Side-chain replacements in a minibinder against a Mola mola cystatin domain

This site posed the problem of covering exposed hydrophobic side chains on a helix and on neighbouring strands and loops while accommodating the charges among them. The target was a cystatin domain-containing protein from Mola mola, and the binder an 80-residue, four-helix miniprotein. All structures and binding outcomes here were computed, not measured.

Target sequence: MGVKILRLVSLLALLGKNNCLVGSKHGSVLPGAPINISRDDAGLKQVVLNATYYYNNRSNDAFLFKPAGILSAQRQVVKGIKYLVDFEISRTVCHKRNNRKNLTTCDFQPEGHLHQTLRCHHEVWLIPWENIAKTKVLFCRS

Starting binder: ESIMEKLYKLYEKYKNIKSLKELKDFLEDAAKILDEFEKNGGKEDGFTIEEVELLIKDIYLSSHESEEEARKMVQEFENQ

Computed backbone of the complex, before any changes:
């Protein structure tokens, strides 16, 4: 009981101080530094799905793309939660003009001239208790 | 109950901490969340205990108008 309160008080006493300086014992593992997270992390699927909807809404492609795999991911707690995700999306057989809402029913294009996979980098900042989601970076390339 | 649901409830209860009593109550509730998190293996929902502590700090900061005010209240608590 009292040990946890003392730890919290010590943590809160560091507000407004720059504790990210290189060269301290905490400098090698800084509070709020990005950490690698499992590609199977439950929150990542929604992050990647939301990024894919964002891509489709801005794409001029005739077909919808859907997630094809997560390559790597990091999470960082910095006044909310930041995700940094590298993932792939692939063109599906679903036409964008059909305004589909559920990508899971869209099969990937078969191998051929319509098959295309893009490699995407996404950075999003979430403050869940304020219902805030801000896309900082999303770009996809072949 | 997930760790994020517990943190959301902590946020809702302590949106505006204005007294040392409220700070004490916040610390007690936050400590209970950490105790439960450790009992559940210390990696609930993929978060580490260090990440949970940092989110608790963010919630405390959000209960004040400035980081300076938040820090001064903790200093006052430590000095009593």
């Amino acid at each position: 009981m009292g040990v946890k309160i003392l730890r919290l008080v010590s943590l809160l006493a560091l507000l407004g101080k720059n504790n990210c300086l290189v060269g301290s014992k905490h400098g090698s593992v800084l509070p709020g530094a990005p950490i690698n997270i499992s590609r199977d992390d439950a929150g990542l699927k929604q992050v990647v799905l939301n990024a894919t909807y964002y891509y489709n809404n801005r794409s001029n492609d005739a077909f919808l793309f859907k997630p094809a795999g997560i390559l790597s991911a990091q999470r960082q707690v910095v006044k909310g939660i930041k995700y940094l995700v590298d993932f792939e999306i692939s063109r599906t057989v679903c036409h964008k003009r059909n305004n589909r809402k559920n990508l899971t029913t869209c099969d990937f294009q078969p191998e051929g001239h319509l098959h295309q996979t893009l490699r995407c980098h996404h950075e999003v900042w979430l403050i869940p208790w304020e219902n805030i989601a801000k896309t900082k970076v999303l770009f996809c390339r072949s | 109950e997930s760790i994020m649901e517990k943190l959301y409830k902590l946020y809702e209860k302590y949106k505006n901490i204005k007294s040392l009593k409220e700070l004490k109550d916040f610390l007690e509730d936050a400590a209970k969340i950490l105790d439960e998190f450790e009992k559940n293996g210390g990696k609930e929902d993929g978060f580490t205990i260090e990440e949970v502590e940092l989110l608790i700090k963010d919630i405390y900061l959000s209960s004040h108008e400035s980081e300076e005010e938040a820090r001064k209240m903790v200093q006052e608590f430590e000095n009593q």

Each round made several replacements in the running best and was compared with it, so no outcome isolated a single change. Replaced residues always belonged to the binder.

Round 1. Ala30→Gly changed a helix 2 residue that grazed target Leu8, and Phe47→Trp a loop residue lying against target Arg75 and Ile81. Computed binding went up, and both were carried forward. Each kept its partners, while binder Ser62 gained a hydrogen bond to target Glu130. The broader indole may have covered the strand surface better.

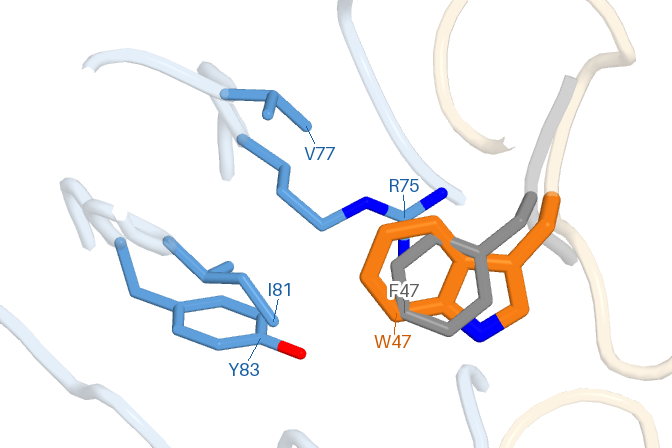
Phe47→Trp near target Arg75 and Ile81, with the old side chain gray, the new one orange and target residues blue. Throughout, dashed lines are the polar contacts of just the one model drawn; the text goes by what most predictions agree on, which may be fewer bonds.

Round 2. Tyr8→Phe altered a helix 1 contact with target Trp129, and Glu51→Asp shortened a helix 3 residue that paired with target Arg75 and touched Val77. Predicted affinity fell sharply, and both were dropped. No reliable binding arrangement emerged. Aspartate may have been too short for the salt bridge, though the lost tyrosine hydroxyl could also have mattered.

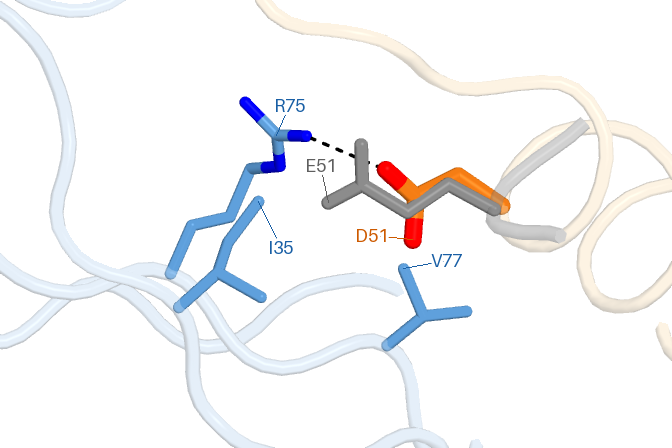
Glu51→Asp near target Ile35, Arg75 and Val77.

Round 3. Leu54→Phe enlarged a helix 3 residue touching target Leu11 and Val77, and Glu78→Phe replaced a helix 4 residue resting on target Val9. The pair was predicted to be very harmful and was discarded. The binder could not be placed with confidence, perhaps because a rigid ring at 54 crowded the space between target helix and strand.

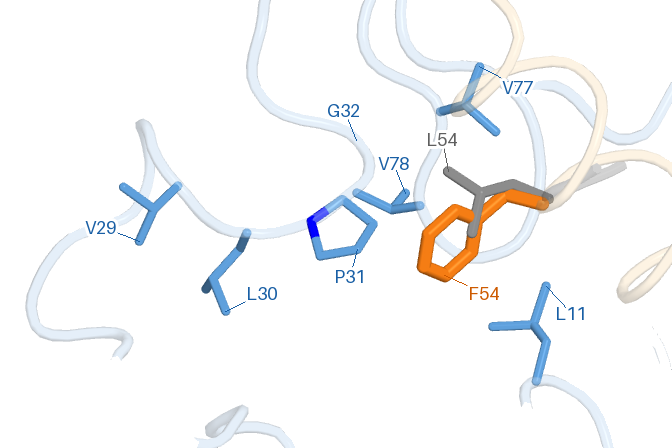
Leu54→Phe near target Leu11, Pro31 and Val77.

Round 4. Tyr11→Leu removed a helix 1 ring lying against target Trp129 and Glu130, and Leu27→Phe enlarged a helix 2 contact with target Leu8 and Val9. Computed binding went down steeply, leaving the running best unchanged. Phe27 additionally reached target Ile5 and Leu12, but binder Leu11 and Ser62 lost target Glu130. Wider hydrophobic contact apparently did not compensate.

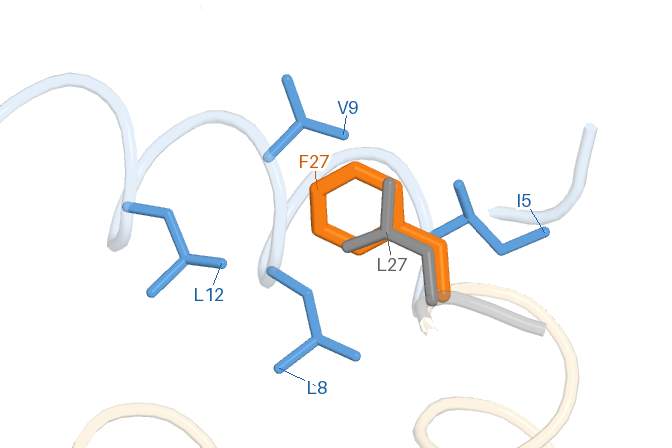
Leu27→Phe near target Ile5, Leu8, Val9 and Leu12.

Round 5. Glu28→Tyr changed a helix 2 residue that only brushed target Met1 and Ile5, and Lys57→Arg a helix 3 residue lying along target Leu11, Leu12 and Leu15. Predicted affinity rose, and this became the running best. Tyr28 settled against target Met1. Arg57 retained the leucines, added target Val29 and hydrogen-bonded to the backbone of target Leu30 and Val78. Arginine probably suited the spot because its stem could cover hydrophobic surface while its tip reached backbone carbonyls.

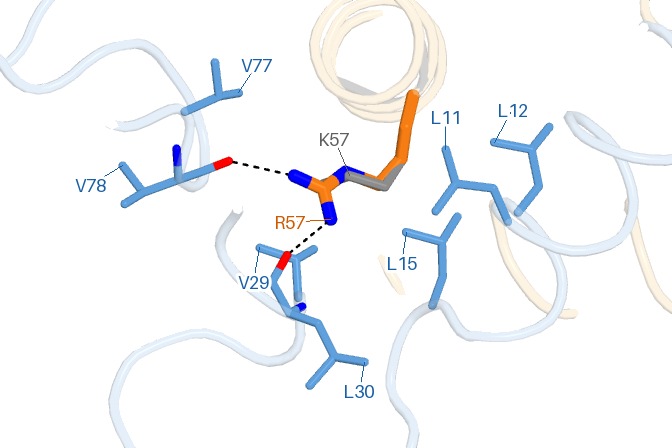
Lys57→Arg near target Leu12, Leu15, Val29, Leu30 and Val78.

Round 6. Ala31→Met, Leu34→Tyr and Asp35→Ala changed helix 2 residues gathered around target Lys4, including Asp35's salt bridge to it, while Arg57→Pro replaced the new link to the target backbone. The set was predicted to be harmful and was not kept. Tyr34 hydrogen-bonded to target Arg7, but the salt bridge vanished and Pro57 touched only target Leu21. Proline could not donate arginine's hydrogen bonds and may have distorted helix 3.

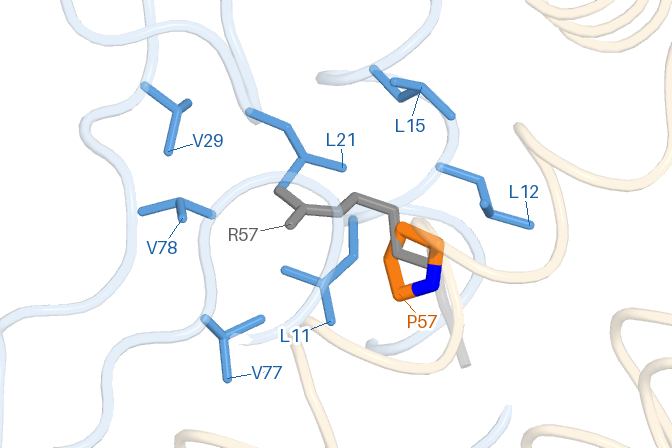
Arg57→Pro near target Leu12, Leu15, Leu21 and Val29.

Round 7. Tyr8→Phe was combined with Leu27→Asn, Ala31→Phe and Leu54→Val. The old residues touched, respectively, target Trp129; Leu8 and Val9; Met1, Lys4 and Ile5; and Leu11 and Val77. A large fall in predicted affinity followed, and none was retained. The binder shifted, with Asn27 losing target Val9, Val54 losing target Leu11, and binder Leu34 leaving target Lys4 and Leu8. Bulk at 31 and polarity at 27 plausibly unseated helix 2.

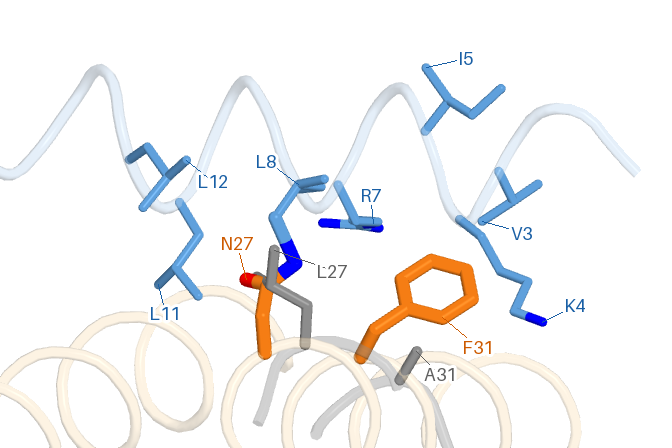
Ala31→Phe and Leu27→Asn near target Lys4, Arg7 and Leu8.

Round 8. Tyr11→Leu again altered the contact with target Trp129, while Leu27→Ala trimmed the side chain covering target Leu8 and Val9. Computed binding went down, so the running best stood. Binder Leu11 still touched the tryptophan, but the binder moved, bringing Ala27 and its neighbour Leu23 onto target Leu12. Alanine was probably too small to hold the original alignment of the helices.

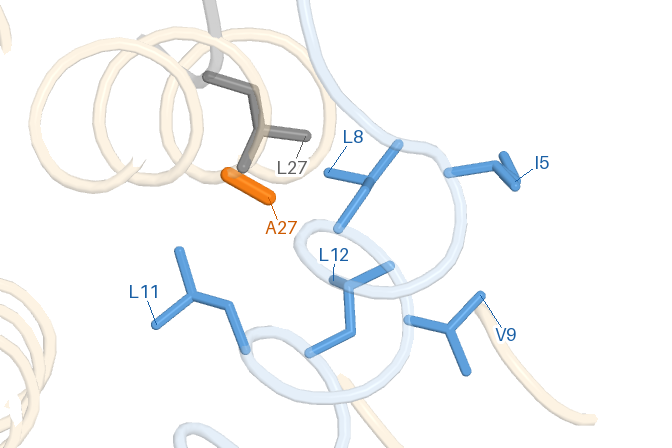
Leu27→Ala near target Leu8, Val9 and Leu12.

Round 9. Lys32→Arg changed a helix 2 contact with target Met1, and Leu54→Lys the residue between target Leu11 and Val77. These replacements were predicted to be strongly harmful and were set aside. No dependable complex was obtained. Burying a charge among hydrophobic side chains at 54 seemed the likelier cause.

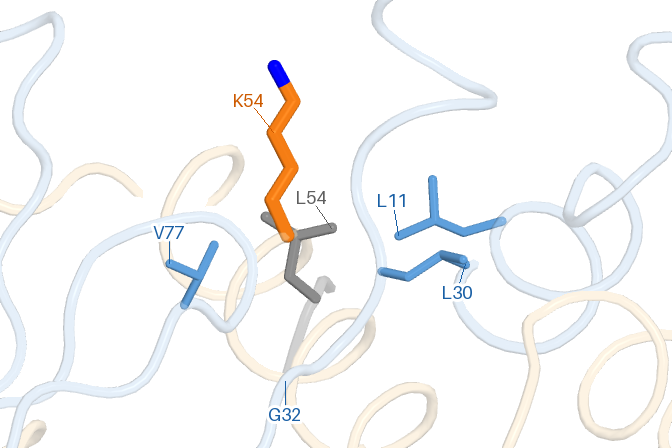
Leu54→Lys near target Leu11, Leu30 and Val77.

Round 10. Leu7→Phe, at a helix 1 position without stable target contact, accompanied Tyr11→Arg, Asp35→Ser and Glu78→Leu. Tyr11 had touched target Trp129, Asp35 target Met1 and Lys4, and Glu78 target Val9. Computed binding went up, and all four entered the running best. Arg11 stayed against the tryptophan and formed a salt bridge with target Glu130, Leu78 met target Ala13, and Phe7 still lacked a partner. Ser35 touched target Lys4 without a salt bridge, and binder Arg57 lost its bond to target Val78. The new charge pair and hydrophobic contact may have outweighed those losses.

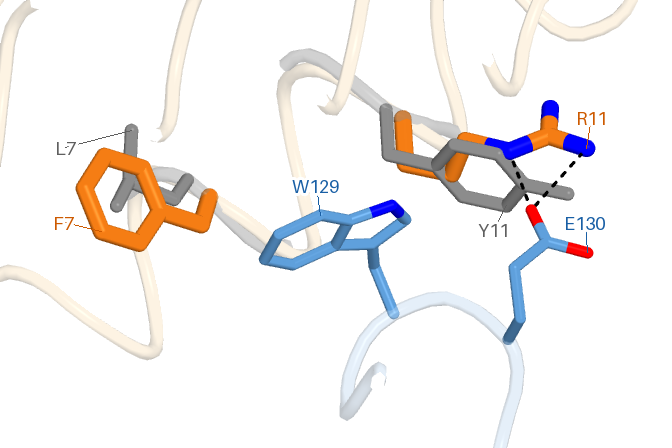
Tyr11→Arg and Leu7→Phe with target Trp129 and Glu130.

Round 11. Asp58→Ser shortened a helix 3 residue that hydrogen-bonded to the backbone of target Lys79 and Gly80 and touched target Trp129. Glu67→Lys reversed a helix 4 charge paired with target Lys79. Predicted affinity fell, and neither was adopted. Ser58 still bonded to the target backbone, at Val78 and Gly80, but Lys67 touched only target Leu15, and binder Arg11 lost its salt bridge. Removing both acids near target Lys79 was probably unfavorable.

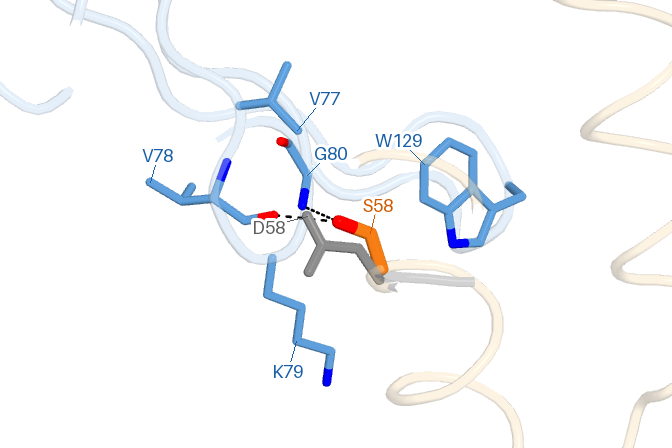
Asp58→Ser near target Val78, Lys79, Gly80 and Trp129.

Round 12. Leu27→Asp and Leu78→Tyr changed contacts with target Leu8, Val9 and Ala13. In helix 3, Glu53→Thr replaced the partner of target Arg7, and Leu55→Met a residue against target Val77, Ile81 and Trp129. Computed binding dropped a long way, and the set was abandoned. Met55 preserved its contacts, but Asp27 lost target Val9, and Thr53 and Tyr78 had no stable partners. A carboxylate facing hydrophobic residues and a missing salt bridge could both have contributed.

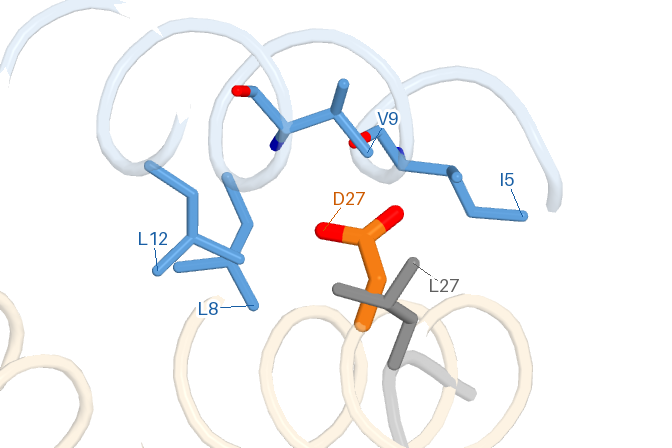
Leu27→Asp near target Leu8 and Val9.

Round 13. Leu27→Phe revisited the contact with target Leu8 and Val9, together with Glu51→Tyr at the salt bridge to target Arg75. Predicted affinity fell greatly, and the running best remained. The binder's placement was uncertain, as with aspartate at 51, suggesting that the position needed both glutamate's charge and its reach.

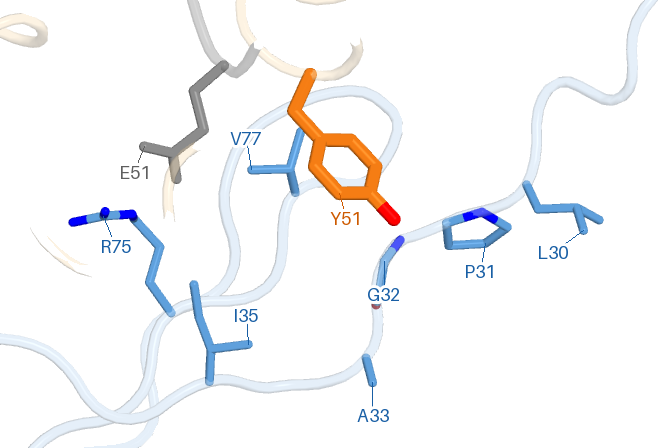
Glu51→Tyr near target Pro31, Ile35, Arg75 and Val77.

Round 14. Asp58→Leu and Glu67→Asp changed the acids engaging the backbone and side chain of target Lys79, respectively. The combination was predicted to be severely harmful and was dropped. Leu58 lay against target Lys79 and Gly80 without hydrogen bonds, Asp67 had no stable contact, and binder Arg57 lost target Val29 and Leu30. Leucine probably covered backbone groups that needed a polar partner.

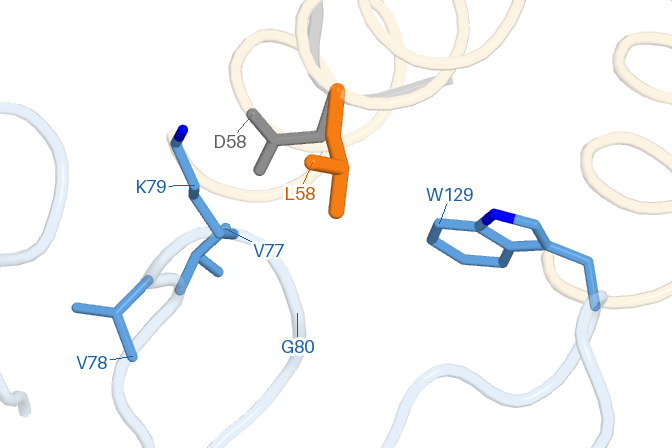
Asp58→Leu near target Lys79, Gly80 and Trp129.

Round 15. Asp58→His and Glu67→Ser altered the same links to target Lys79 and Gly80. Computed binding went far down, and neither was kept. His58 merely touched target Lys79, Ser67 found no partner, and binder Arg57 lost the same loop contacts. Serine's milder outcome at 58 suggested that this position favored a small hydrogen-bond acceptor, although position 67 differed each time.

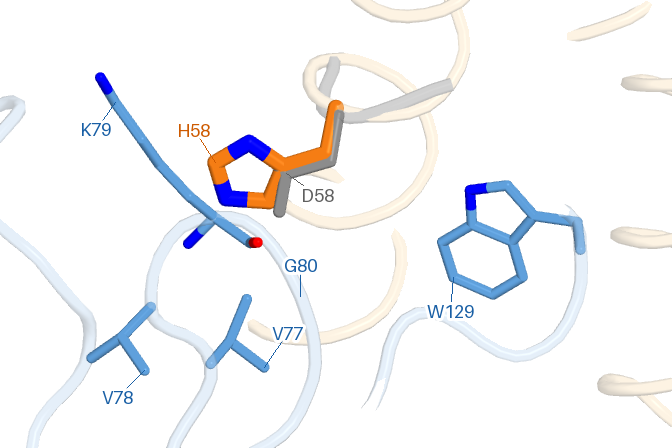
Asp58→His near target Lys79, Gly80 and Trp129.

Round 16. Arg57→Phe and Tyr60→Phe changed helix 3 residues covering target Leu12 and Leu15, with Arg57 also bonded to the backbone of target Leu30. Predicted affinity fell heavily, and both were discarded. Phe57 maintained hydrophobic contact but lost the hydrogen bond, and Phe60 lost target Leu15. Packing alone seemed insufficient at 57.

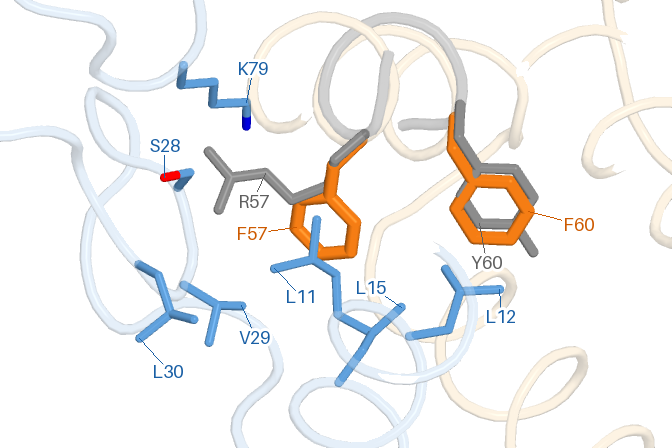
Arg57→Phe and Tyr60→Phe near target Leu12, Leu15, Val29 and Leu30.

Round 17. Glu51→Leu, Glu53→Asp, Leu54→Arg and Ser62→Pro changed helix 3 residues engaging target Arg75, Arg7, Val77 and Trp129, respectively. Together they were predicted to be highly harmful and were not carried forward. No credible placement was found. Disrupted salt bridges, a buried charge and a helical proline were all possible causes.

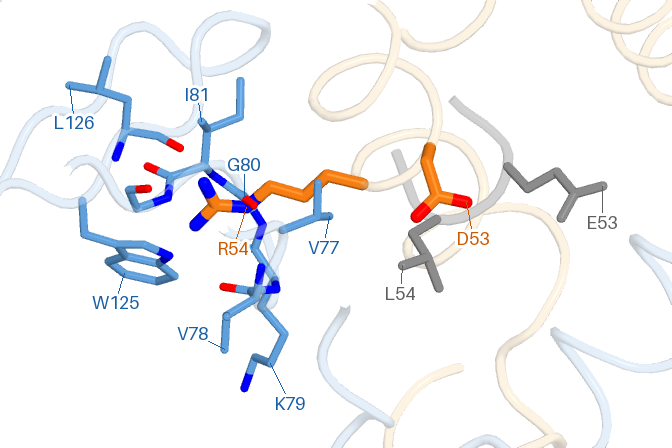
Leu54→Arg and Glu53→Asp, with the variant overlaid on the earlier design's pose, shown with target Val77, Val78 and Lys79.

The best design overall came from round 10 and combined the replacements of rounds 1, 5 and 10. Its interface was modelled with confidence, and its predicted affinity was far above the starting binder's.

Final binder: ESIMEKFYKLREKYKNIKSLKELKDFLYDGAKILSEFEKNGGKEDGWTIEEVELLIRDIYLSSHESEEEARKMVQEFLNQ

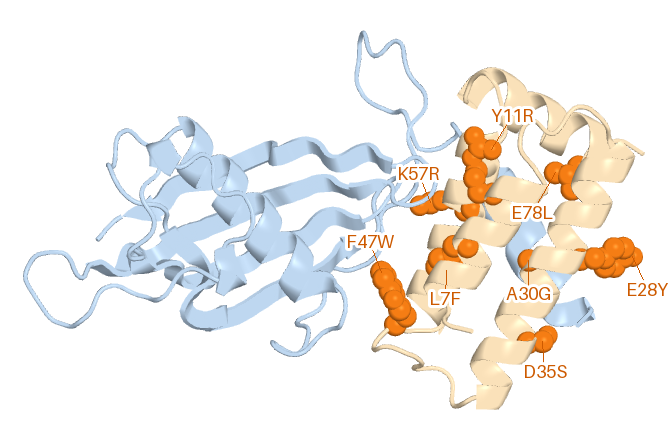
The final complex, with the target pale blue, the binder pale orange and side chains differing from the start as orange spheres.

The predictions favored hydrophobic coverage of two target surfaces. Binder Leu27, a small Ala31, Leu34, Tyr60 and Leu78 covered the target helix, while Trp47, Leu54 and Leu55 covered the patch around target Val77 and Ile81. Long charged side chains bordered these surfaces: binder Glu38, Glu51, Glu53, Glu67 and Arg11 paired with target Lys4, Arg75, Arg7, Lys79 and Glu130, respectively. Backbone contacts favored arginine at binder position 57, reaching target Leu30, and aspartate at 58, reaching target Lys79 and Gly80.

With the caveat that replacements were never tested singly, the predictions argued against exchanging leucine at 27 or 54, whether for larger, smaller or charged residues. They also disfavored shortening or neutralizing the glutamates at 51, 53 and 67, adding bulk at 31 or 58, removing the hydrogen-bonding tip at 57, and placing proline in helix 3.